Designing an antibody Fv against a Dictyostelium bromodomain

A tyrosine at the end of a helix, offering an aromatic ring, a hydroxyl and backbone hydrogen-bonding groups, was the most distinctive residue of this site. It belonged to the target, the bromodomain of the bromodomain and WD repeat-containing protein DDB_G0285837 from Dictyostelium discoideum.

Target sequence: EKIENLKKEMKEFLENDEITDIYSEPVDLKLYPLYIRFVPHPMDISTIIKRLESSYYRSLDAIYFDAKLIMIDAYVYNKPNTMVAKNSKLVFHRISDILKEA

Starting antibody: VH: QITLKESGPTLVKPTQTLTLTCTFSGFEKKKKYIFESWIRQPPGKALEWLASIYSSKSEYYNPSLKSRLTVTKDTSKNQVVLTMTNMDPVDTATYYCARFHFYTADYWGQGTLVTVSS VL: DIQMTQSPSSLSTSVGDRVTITCRASQDMRFAVAWYQQKPGKAPKLLIYDSEVLQSGVASRFSGSGSGTDFTFTISSLQPEDVATYFCQQRYDDPVTFGQGTKLEIK

The predicted pose of the binder on its target:
């Protein structure tokens, strides 16, 4: 099924592409306790994969929204021209490409 | 046990290229958002960020100095190398290697004073 | 570039006194400020990040507050070993930039 292919492609992206490092895991709120005050809906690649594994998503659009949230959150926390924000845009575009090929 | 140490020349003539090496060790394997960086401090003046590198391929430079700077990383040697071309006496400063975590520098080398004079 | 303006530029006070240093940013930075201590001839030491979060291993007499454009660094009771230059740093926009520093002395 399409979902099984998506799980496989997302895991390969996470494991094999350096641009995922920053967004591979949730922000550690113990180290950055004020993050949640500006970013009420955190998102990262591992959370998307866990949601795919648990059949959380009802549509491809729902997956797309979570992927876009990675970029949106980085832009809220930082200005768009910062290193972190630019990397988040690359991550979003790569996940979007994975979704289009499914 | 996180350490960073700068090495390179302490005296450079105007127009020459400066090459500095930072040797680092003891970084946590699982810690995210780690950038190796170069920062300088002219005598009696504010710190100035020069460059950062994330992984061996993602380099970031201060726009005001970008045409003069190159940063590279050799992970097998735990080294980050900065080159700065066309040195001028105004570039006299202490040059620090630092580790940025989420854009704040939590560990610093002891610095190396580089004097630019004829 | 976001400019960081500190005040005062220098301060002389007594052991046990409360010390307050301010940093003003040229634009809104949320909470994206850090504070460093630099003793003569030494590398800077991170004390506070994200405006108010104390770095691990830093004494509790150091604190920070503020958001937006106005940030404050406080030493609740000055100790002899706190003689240093203190400066702020923004990390909200590239390039990261530093305040010019506040030299703290004991009279």
């Amino acid at each position: 099924e399409k979902i099984e292919n998506l799980k496989k492609e997302m895991k390969e992206f996470l494991e094999n592409d350096e641009i995922t490092d920053i967004y591979s895991e949730p922000v550690d709120l113990k180290l950055y306790p004020l993050y949640i005050r500006f970013v009420p809906h955190p998102m990262d690649i591992s959370t998307i994969i866990k949601r795919l594994e648990s059949s959380y998503y009802r549509s491809l659009d729902a997956i797309y929204f979570d992927a876009k949230l990675i970029m949106i959150d980085a832009y809220v926390y930082n200005k768009p021209n910062t290193m972190v924000a630019k990397n988040s845009k690359l991550v979003f575009h790569r996940i979007s490409d994975i979704l289009k090929e499914a | 046990q996180i350490t960073l140490k700068e090495s390179g020349p302490t005296l450079v003539k105007p127009t020459q290229t400066l090459t500095l090496t930072c040797t680092f060790s003891g970084f946590e394997k699982k810690k995210k958002y780690i950038f190796e960086s170069w920062i300088r401090q002219p005598p009696g003046k504010a710190l100035e960020w020069l460059a950062s590198i994330y992984s061996s391929k993602s380099e970031y430079y201060n726009p005001s100095l970008k045409s003069r700077l190159t940063v590279t990383k050799d992970t097998s040697k735990n080294q980050v190398v900065l080159t700065m071309t066309n040195m001028d006496p105004v570039d006299t400063a202490t040059y620090y290697c630092a580790r940025f975590h989420f854009y704040t520098a939590d560990y610093w080398g002891q610095g190396t004073l580089v004097t630019v004079s004829s | 570039d976001i400019q960081m303006t500190q005040s005062p530029s220098s301060l002389s006070t007594s052991v046990g006194d409360r010390v307050t240093i301010t940093c003003r940013a040229s634009q809104d930075m949320r909470f994206a400020v850090a504070w460093y201590q630099q003793k003569p001839g030494k590398a800077p030491k991170l004390l506070i990040y994200d405006s108010e979060v104390l770095q691990s291993g830093v004494a509790s007499r150091f604190s920070g507050s503020g958001s937006g454009t106005d940030f404050t660094f406080t030493i609740s009771s000055l100790q002899p070993e706190d003689v240093a230059t203190y400066f702020c740093q923004q990390r909200y926009d590239d390039p990261v930039t530093f305040g010019q520093g506040t030299k703290l002395e004991i009279k």

That tyrosine was target Tyr77. Antibody residues are marked HC for the heavy chain and LC for the light chain, and are numbered sequentially along each chain. Nothing was tested at the bench, so all structures and binding outcomes were computed. A script chose the replacements, building each variant on the current lead, the best design up to that point.

1. According to the prediction, the variant with HC Ser55→Ile, HC Ser56→Asp and LC Asp93→Thr bound worse than the starting design, which remained the lead. In CDR-H2, HC Ser55 had hydrogen-bonded to target Glu18 and HC Ser56 had grazed it, while LC Asp93 in CDR-L3 had formed a salt bridge with target Lys79. No reliable structure emerged, but losing these bonds or placing an acid beside a glutamate could each have hurt.

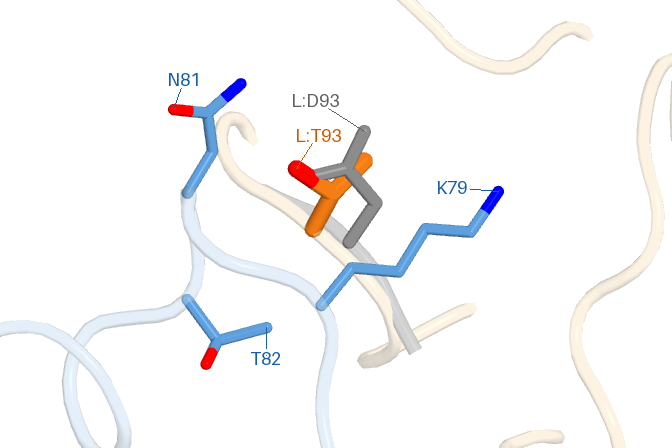
LC Asp93→Thr beside target Lys79, Asn81 and Thr82, with the old side chain gray, the new one orange and target residues blue. In every panel, a dashed line is a polar contact in that particular model; the text goes by what most predictions agree on, which may be fewer bonds.

2. With HC His101→Tyr, the modelled association seemed to hold, and the current lead was kept. The CDR-H3 histidine had packed against and hydrogen-bonded to target Tyr32. The tyrosine kept that packing, bonded through its own backbone instead and also reached target Leu31. Elsewhere, HC Ser55 lost its bond to target Glu18, perhaps offsetting the gain.

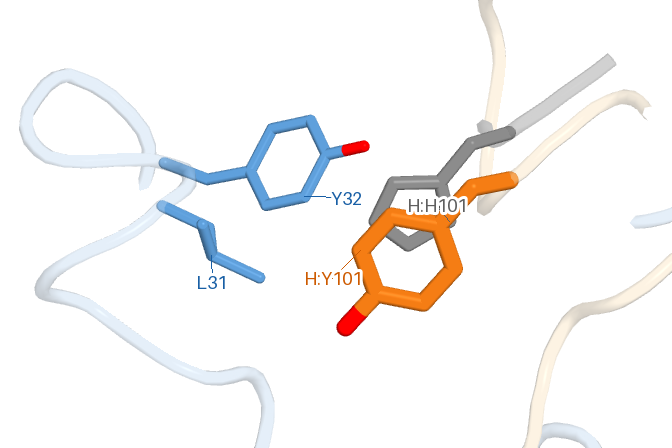
HC His101→Tyr beside target Leu31 and Tyr32.

3. For the variant with HC Lys32→Tyr, HC Phe35→Ile and LC Tyr49→Trp, the interface was predicted to bind worse, and it was dropped. In CDR-H1, HC Lys32 had hydrogen-bonded to target Ser24, and HC Phe35 had rested on target Met83. The framework residue LC Tyr49 had covered target Leu31 and Tyr32, bonding to the leucine's backbone. The new arrangement was too uncertain to reveal a cause.

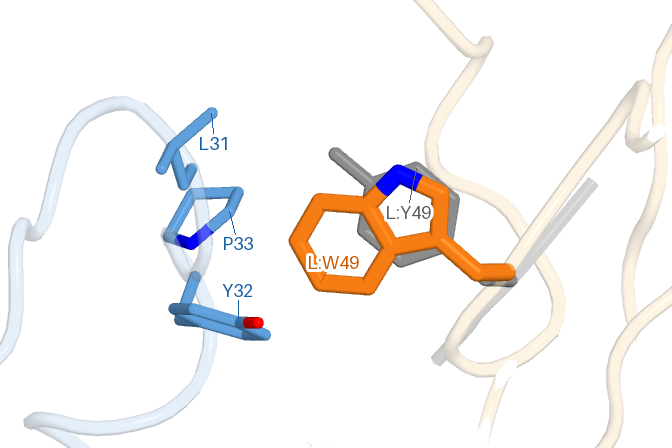
LC Tyr49→Trp near target Leu31, Tyr32 and Pro33.

4. The computed change in binding for LC Tyr92→Trp was an increase, and this variant became the current lead. Both CDR-L3 residues lay against target Asn78 and Lys79 and shared a main-chain hydrogen bond with the lysine. The larger indole also reached target Tyr77, which probably outweighed the loss of a hydrogen bond from LC Arg91 to that tyrosine.

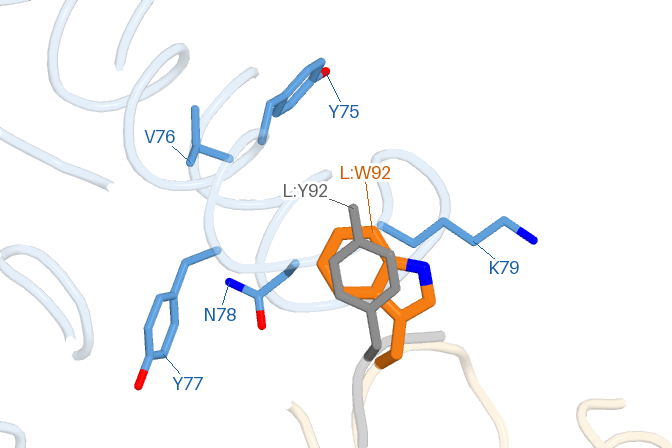
LC Tyr92→Trp along target Tyr75 to Lys79.

5. HC Tyr103→Ala, LC Arg30→Asn and LC Arg91→Asp were evaluated next, and gave a far looser predicted binder than the current lead, which stood. HC Tyr103 had packed against target Val84 and bonded to its backbone, and LC Arg30 had bonded to the backbone of target Val76. LC Arg91, in CDR-L3, had lain against target Tyr77, hydrogen-bonding to its backbone and to target Asn78. The variant could not be placed reliably, though a lost ring and a reversed charge were plausible causes.

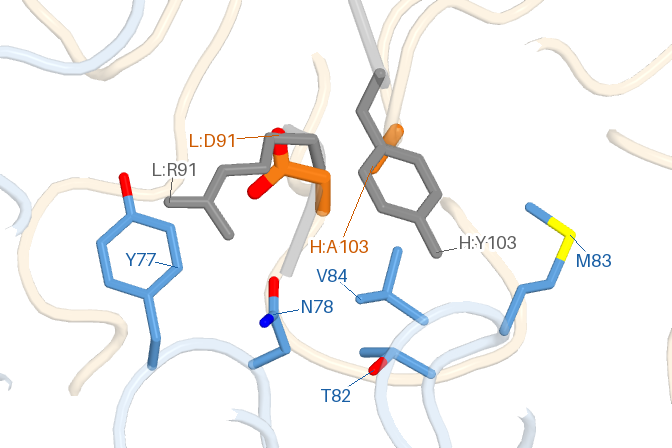
LC Arg91→Asp and HC Tyr103→Ala near target Tyr77, Asn78, Met83 and Val84.

6. The prediction had the variant with HC Tyr60→Ile and LC Arg91→Gln binding far worse, so neither replacement was kept. HC Tyr60 in CDR-H2 had leaned on target Met83, and the new contacts were unresolved. Glutamine, shorter than arginine and uncharged, may have failed to span target Tyr77 and Asn78.

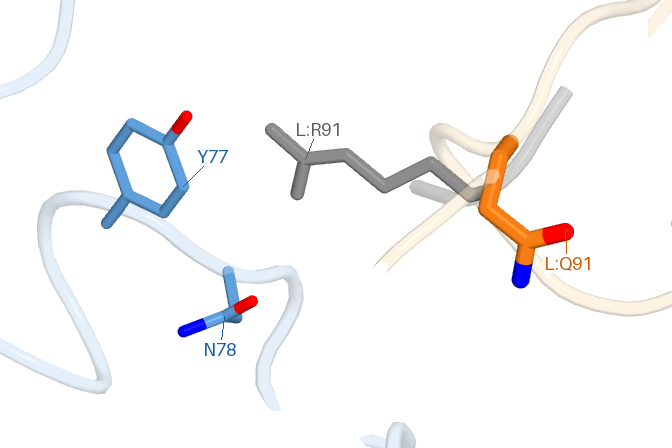
LC Arg91→Gln beside target Tyr77 and Asn78.

7. With LC Val53→Tyr and LC Trp92→Glu, the modelled association seemed to deteriorate sharply, and the current lead stayed. LC Val53 in CDR-L2 had fitted against target Pro33 and Leu34. No trustworthy complex was obtained, but tyrosine may have crowded that spot, and glutamate could hardly have matched the indole's broad contact with target Tyr77 to Lys79.

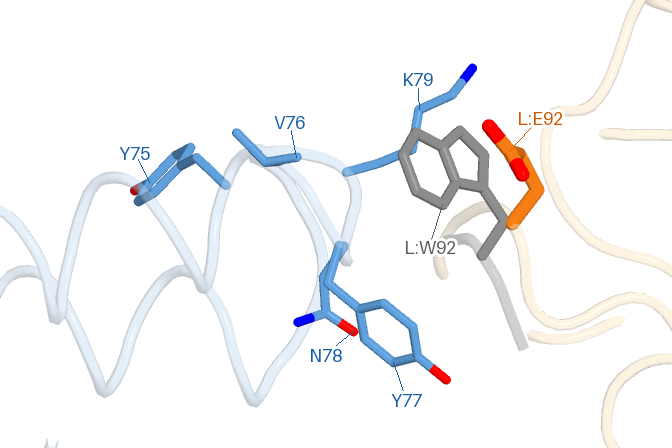
LC Trp92→Glu along target Tyr75 to Lys79.

8. For the variant with LC Gln27→Val and LC Arg91→Tyr, the interface was computed to bind far worse, and it was set aside. LC Gln27 in CDR-L1 had hydrogen-bonded to target Lys79, which a valine side chain could not do. The new geometry was uncertain, but a rigid ring probably could not reproduce the arginine's bonds to target Tyr77 and Asn78 either.

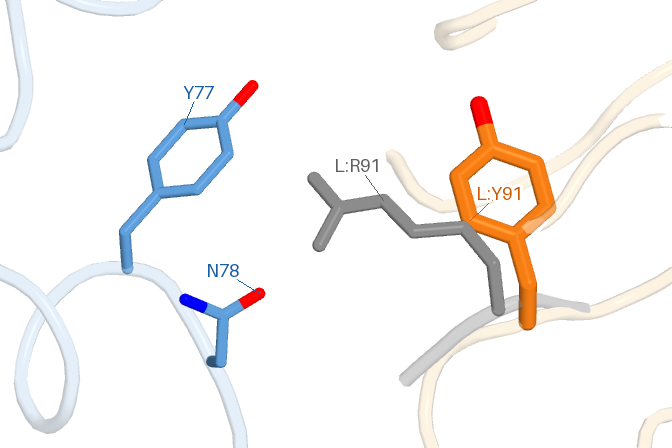
LC Arg91→Tyr beside target Tyr77 and Asn78.

9. The predicted change in binding for HC Glu28→Pro was essentially none, and the replacement was not carried forward. Neither residue at this CDR-H1 position made lasting contact with the target. Nearby, HC Lys30 gained a salt bridge to target Glu25 without evident benefit.

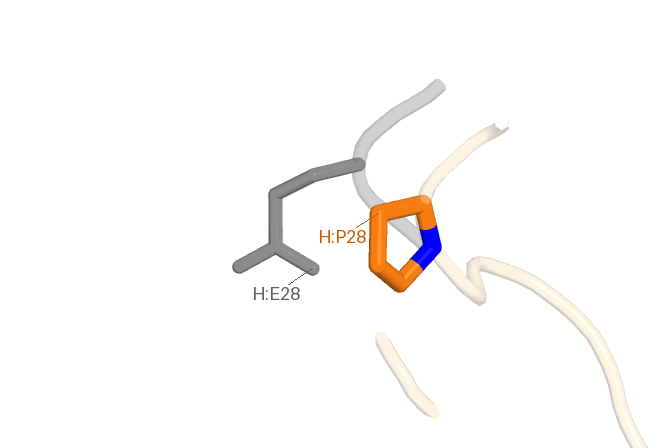
HC Glu28→Pro, with no target residue close enough to be drawn.

10. HC Tyr54→Phe, HC Ser58→Gln and HC Tyr103→Phe were evaluated together, and the result, a tighter predicted binder, became the current lead. In CDR-H2, HC residue 54 moved from target Asp21 to Ile22, and HC residue 58 went from brushing target Glu18 to packing against Ile19. In CDR-H3, HC Phe103 gave up the bond to the backbone of target Val84 but touched both Met83 and Val84. HC Tyr33 also gained contact with target Tyr23, and HC Phe102 with target Val27. Better nonpolar matching was a likely reason, though no replacement could be credited alone.

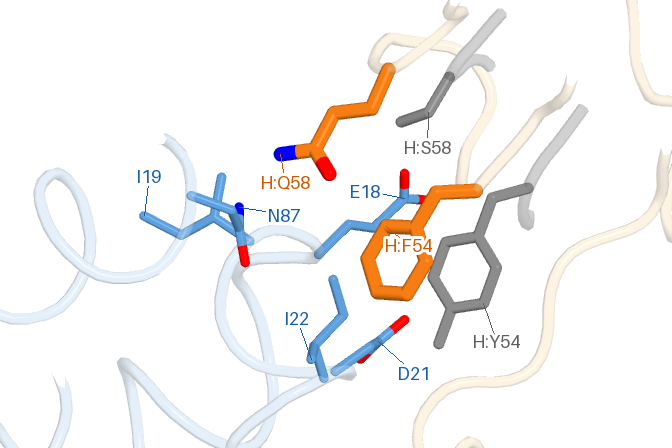
HC Tyr54→Phe and HC Ser58→Gln near target Glu18, Ile19, Asp21 and Ile22.

11. According to the prediction, the variant with HC Lys31→Tyr, HC Tyr33→Leu and LC Arg91→Met bound far worse, and it was discarded. HC Lys31 had only skimmed target Asp21, whereas HC Tyr33 had covered target Ile22, Tyr23 and Val27. The model found no dependable arrangement. Methionine lacked the arginine's hydrogen-bond donors for target Tyr77 and Asn78, which may have contributed.

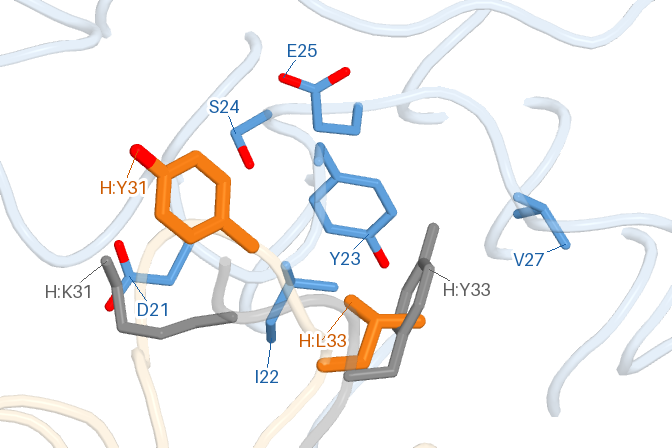
HC Tyr33→Leu and HC Lys31→Tyr near target Asp21, Ile22, Tyr23 and Val27.

12. With HC Phe102→Tyr and LC Arg91→Phe, the computed association seemed to weaken greatly, leaving the current lead in place. HC Phe102 in CDR-H3 had nestled among target Val27, Tyr32 and Tyr77. The new contacts could not be established, so burying a hydroxyl there and removing the arginine's bonds both remained possible explanations.

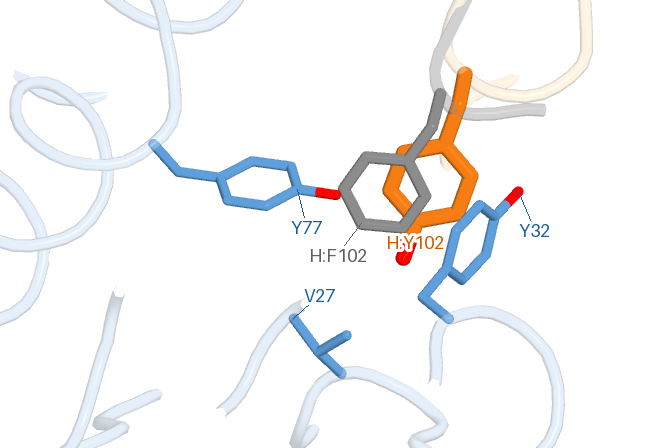
HC Phe102→Tyr among target Val27, Tyr32 and Tyr77.

13. For the LC Arg30→Val variant, the interface was predicted to bind worse, and the arginine stayed. Valine at this CDR-L1 position still touched target Phe38 but lost the hydrogen bond to the backbone of target Val76. Heavy-chain contacts with target Ile19, Tyr23 and Val27 also disappeared. The position seemed to suit a long side chain able both to pack and to donate a bond.

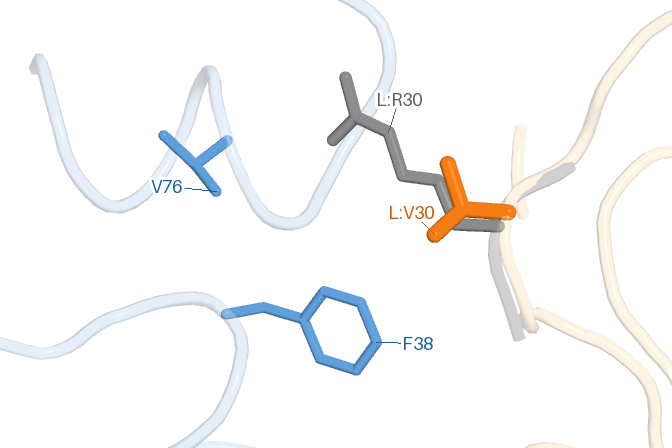
LC Arg30→Val beside target Phe38 and Val76.

14. The computed effect of HC Tyr33→Gly was an increase in binding, making this variant the current lead. The CDR-H1 ring's packing against target Ile22, Tyr23 and Val27 gave way to a hydrogen bond from the glycine backbone to target Asp21. HC Lys32 now touched target Asp21, HC Ser52 met target Met83, and HC Phe102 traded target Val27 for Ile22, although HC His101 let go of target Tyr32. Removing the bulk may have let the loops settle more favorably.

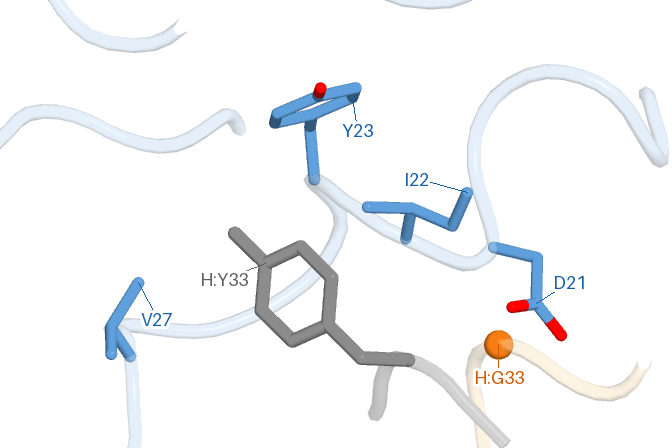
HC Tyr33→Gly near target Asp21, Ile22, Tyr23 and Val27.

15. Evaluation of HC Gly33→Tyr, LC Tyr49→Leu and LC Arg91→Ser gave a far looser predicted binder, which was not kept. The restored tyrosine touched target Ile22 and bonded to the backbones of target Ile22 and Glu25 instead of to Asp21. LC Leu49 held target Tyr32 but lost Leu31, and LC Ser91 made no persistent contact where arginine had engaged target Tyr77 and Asn78. HC His101 gained a bond to target Tyr32, but HC Phe103 left target Tyr32 and Tyr77, and HC Lys32 left target Asp21. The losses around both target tyrosines probably dominated.

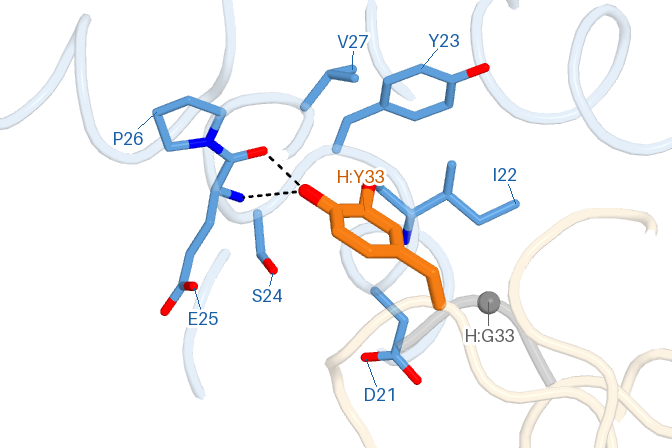
HC Gly33→Tyr along target Asp21 to Val27.

16. By the prediction, the variant with LC Phe31→Ile and LC Asp94→Asn bound better, and it became the current lead. In CDR-L1, LC Ile31 kept the packing against target Leu34 and Phe38 but no longer reached Tyr77. In CDR-L3, LC Asp94 had touched target Thr82 and hydrogen-bonded with Asn81 and the Met83 backbone, whereas asparagine simply rested on target Asn81. LC Val53 picked up contact with target Leu34. These changes did not clearly explain the gain, and neither replacement was tried alone.

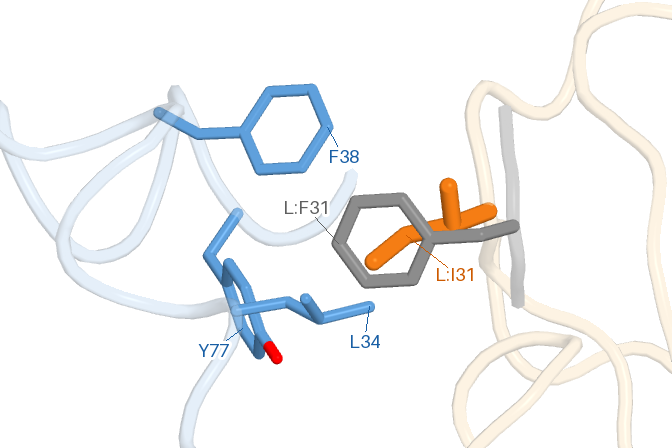
LC Phe31→Ile near target Leu34, Phe38 and Tyr77.

Variant 16 was the best design overall, predicted to bind far better than the start and with a confidently modelled interface. It carried HC Tyr33→Gly, Tyr54→Phe, Ser58→Gln and Tyr103→Phe, together with LC Phe31→Ile, Tyr92→Trp and Asp94→Asn.

Final antibody: VH: QITLKESGPTLVKPTQTLTLTCTFSGFEKKKKGIFESWIRQPPGKALEWLASIFSSKQEYYNPSLKSRLTVTKDTSKNQVVLTMTNMDPVDTATYYCARFHFFTADYWGQGTLVTVSS VL: DIQMTQSPSSLSTSVGDRVTITCRASQDMRIAVAWYQQKPGKAPKLLIYDSEVLQSGVASRFSGSGSGTDFTFTISSLQPEDVATYFCQQRWDNPVTFGQGTKLEIK

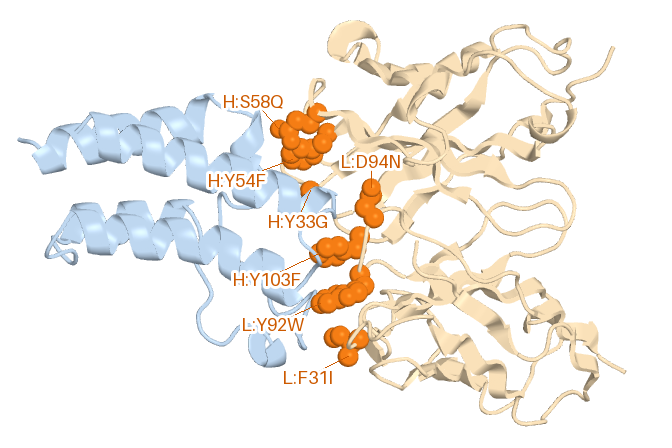
The whole final complex, with the target pale blue, the antibody pale orange and side chains that differ from the start as orange spheres.

The predictions favored a binder that met target Tyr77 to Lys79 with both packing and hydrogen bonds: a large aromatic at LC 92, arginine at LC 91, and acids at LC 50 for the tyrosine and LC 93 for the lysine. Beside these, they preferred a long donor at LC 30, reaching the backbone of target Val76. Every variant lacking LC Arg91 had far worse predicted binding, a strong pattern, although each carried other replacements too.

Elsewhere, the favored design covered nonpolar surface with nonpolar side chains. HC Phe35, Phe54, Phe102 and Phe103 spread over target Ile22, Tyr32, Met83 and Val84, LC Ile31 met target Leu34 and Phe38, and LC Tyr49 covered target Leu31 and Tyr32. At HC 33, glycine was preferred to tyrosine despite its smaller contact surface. The predictions argued against replacing LC Arg91, shortening LC Arg30 or restoring bulk at HC 33 and, less certainly, against putting an acid at LC 92 or giving up the salt bridge to target Lys79.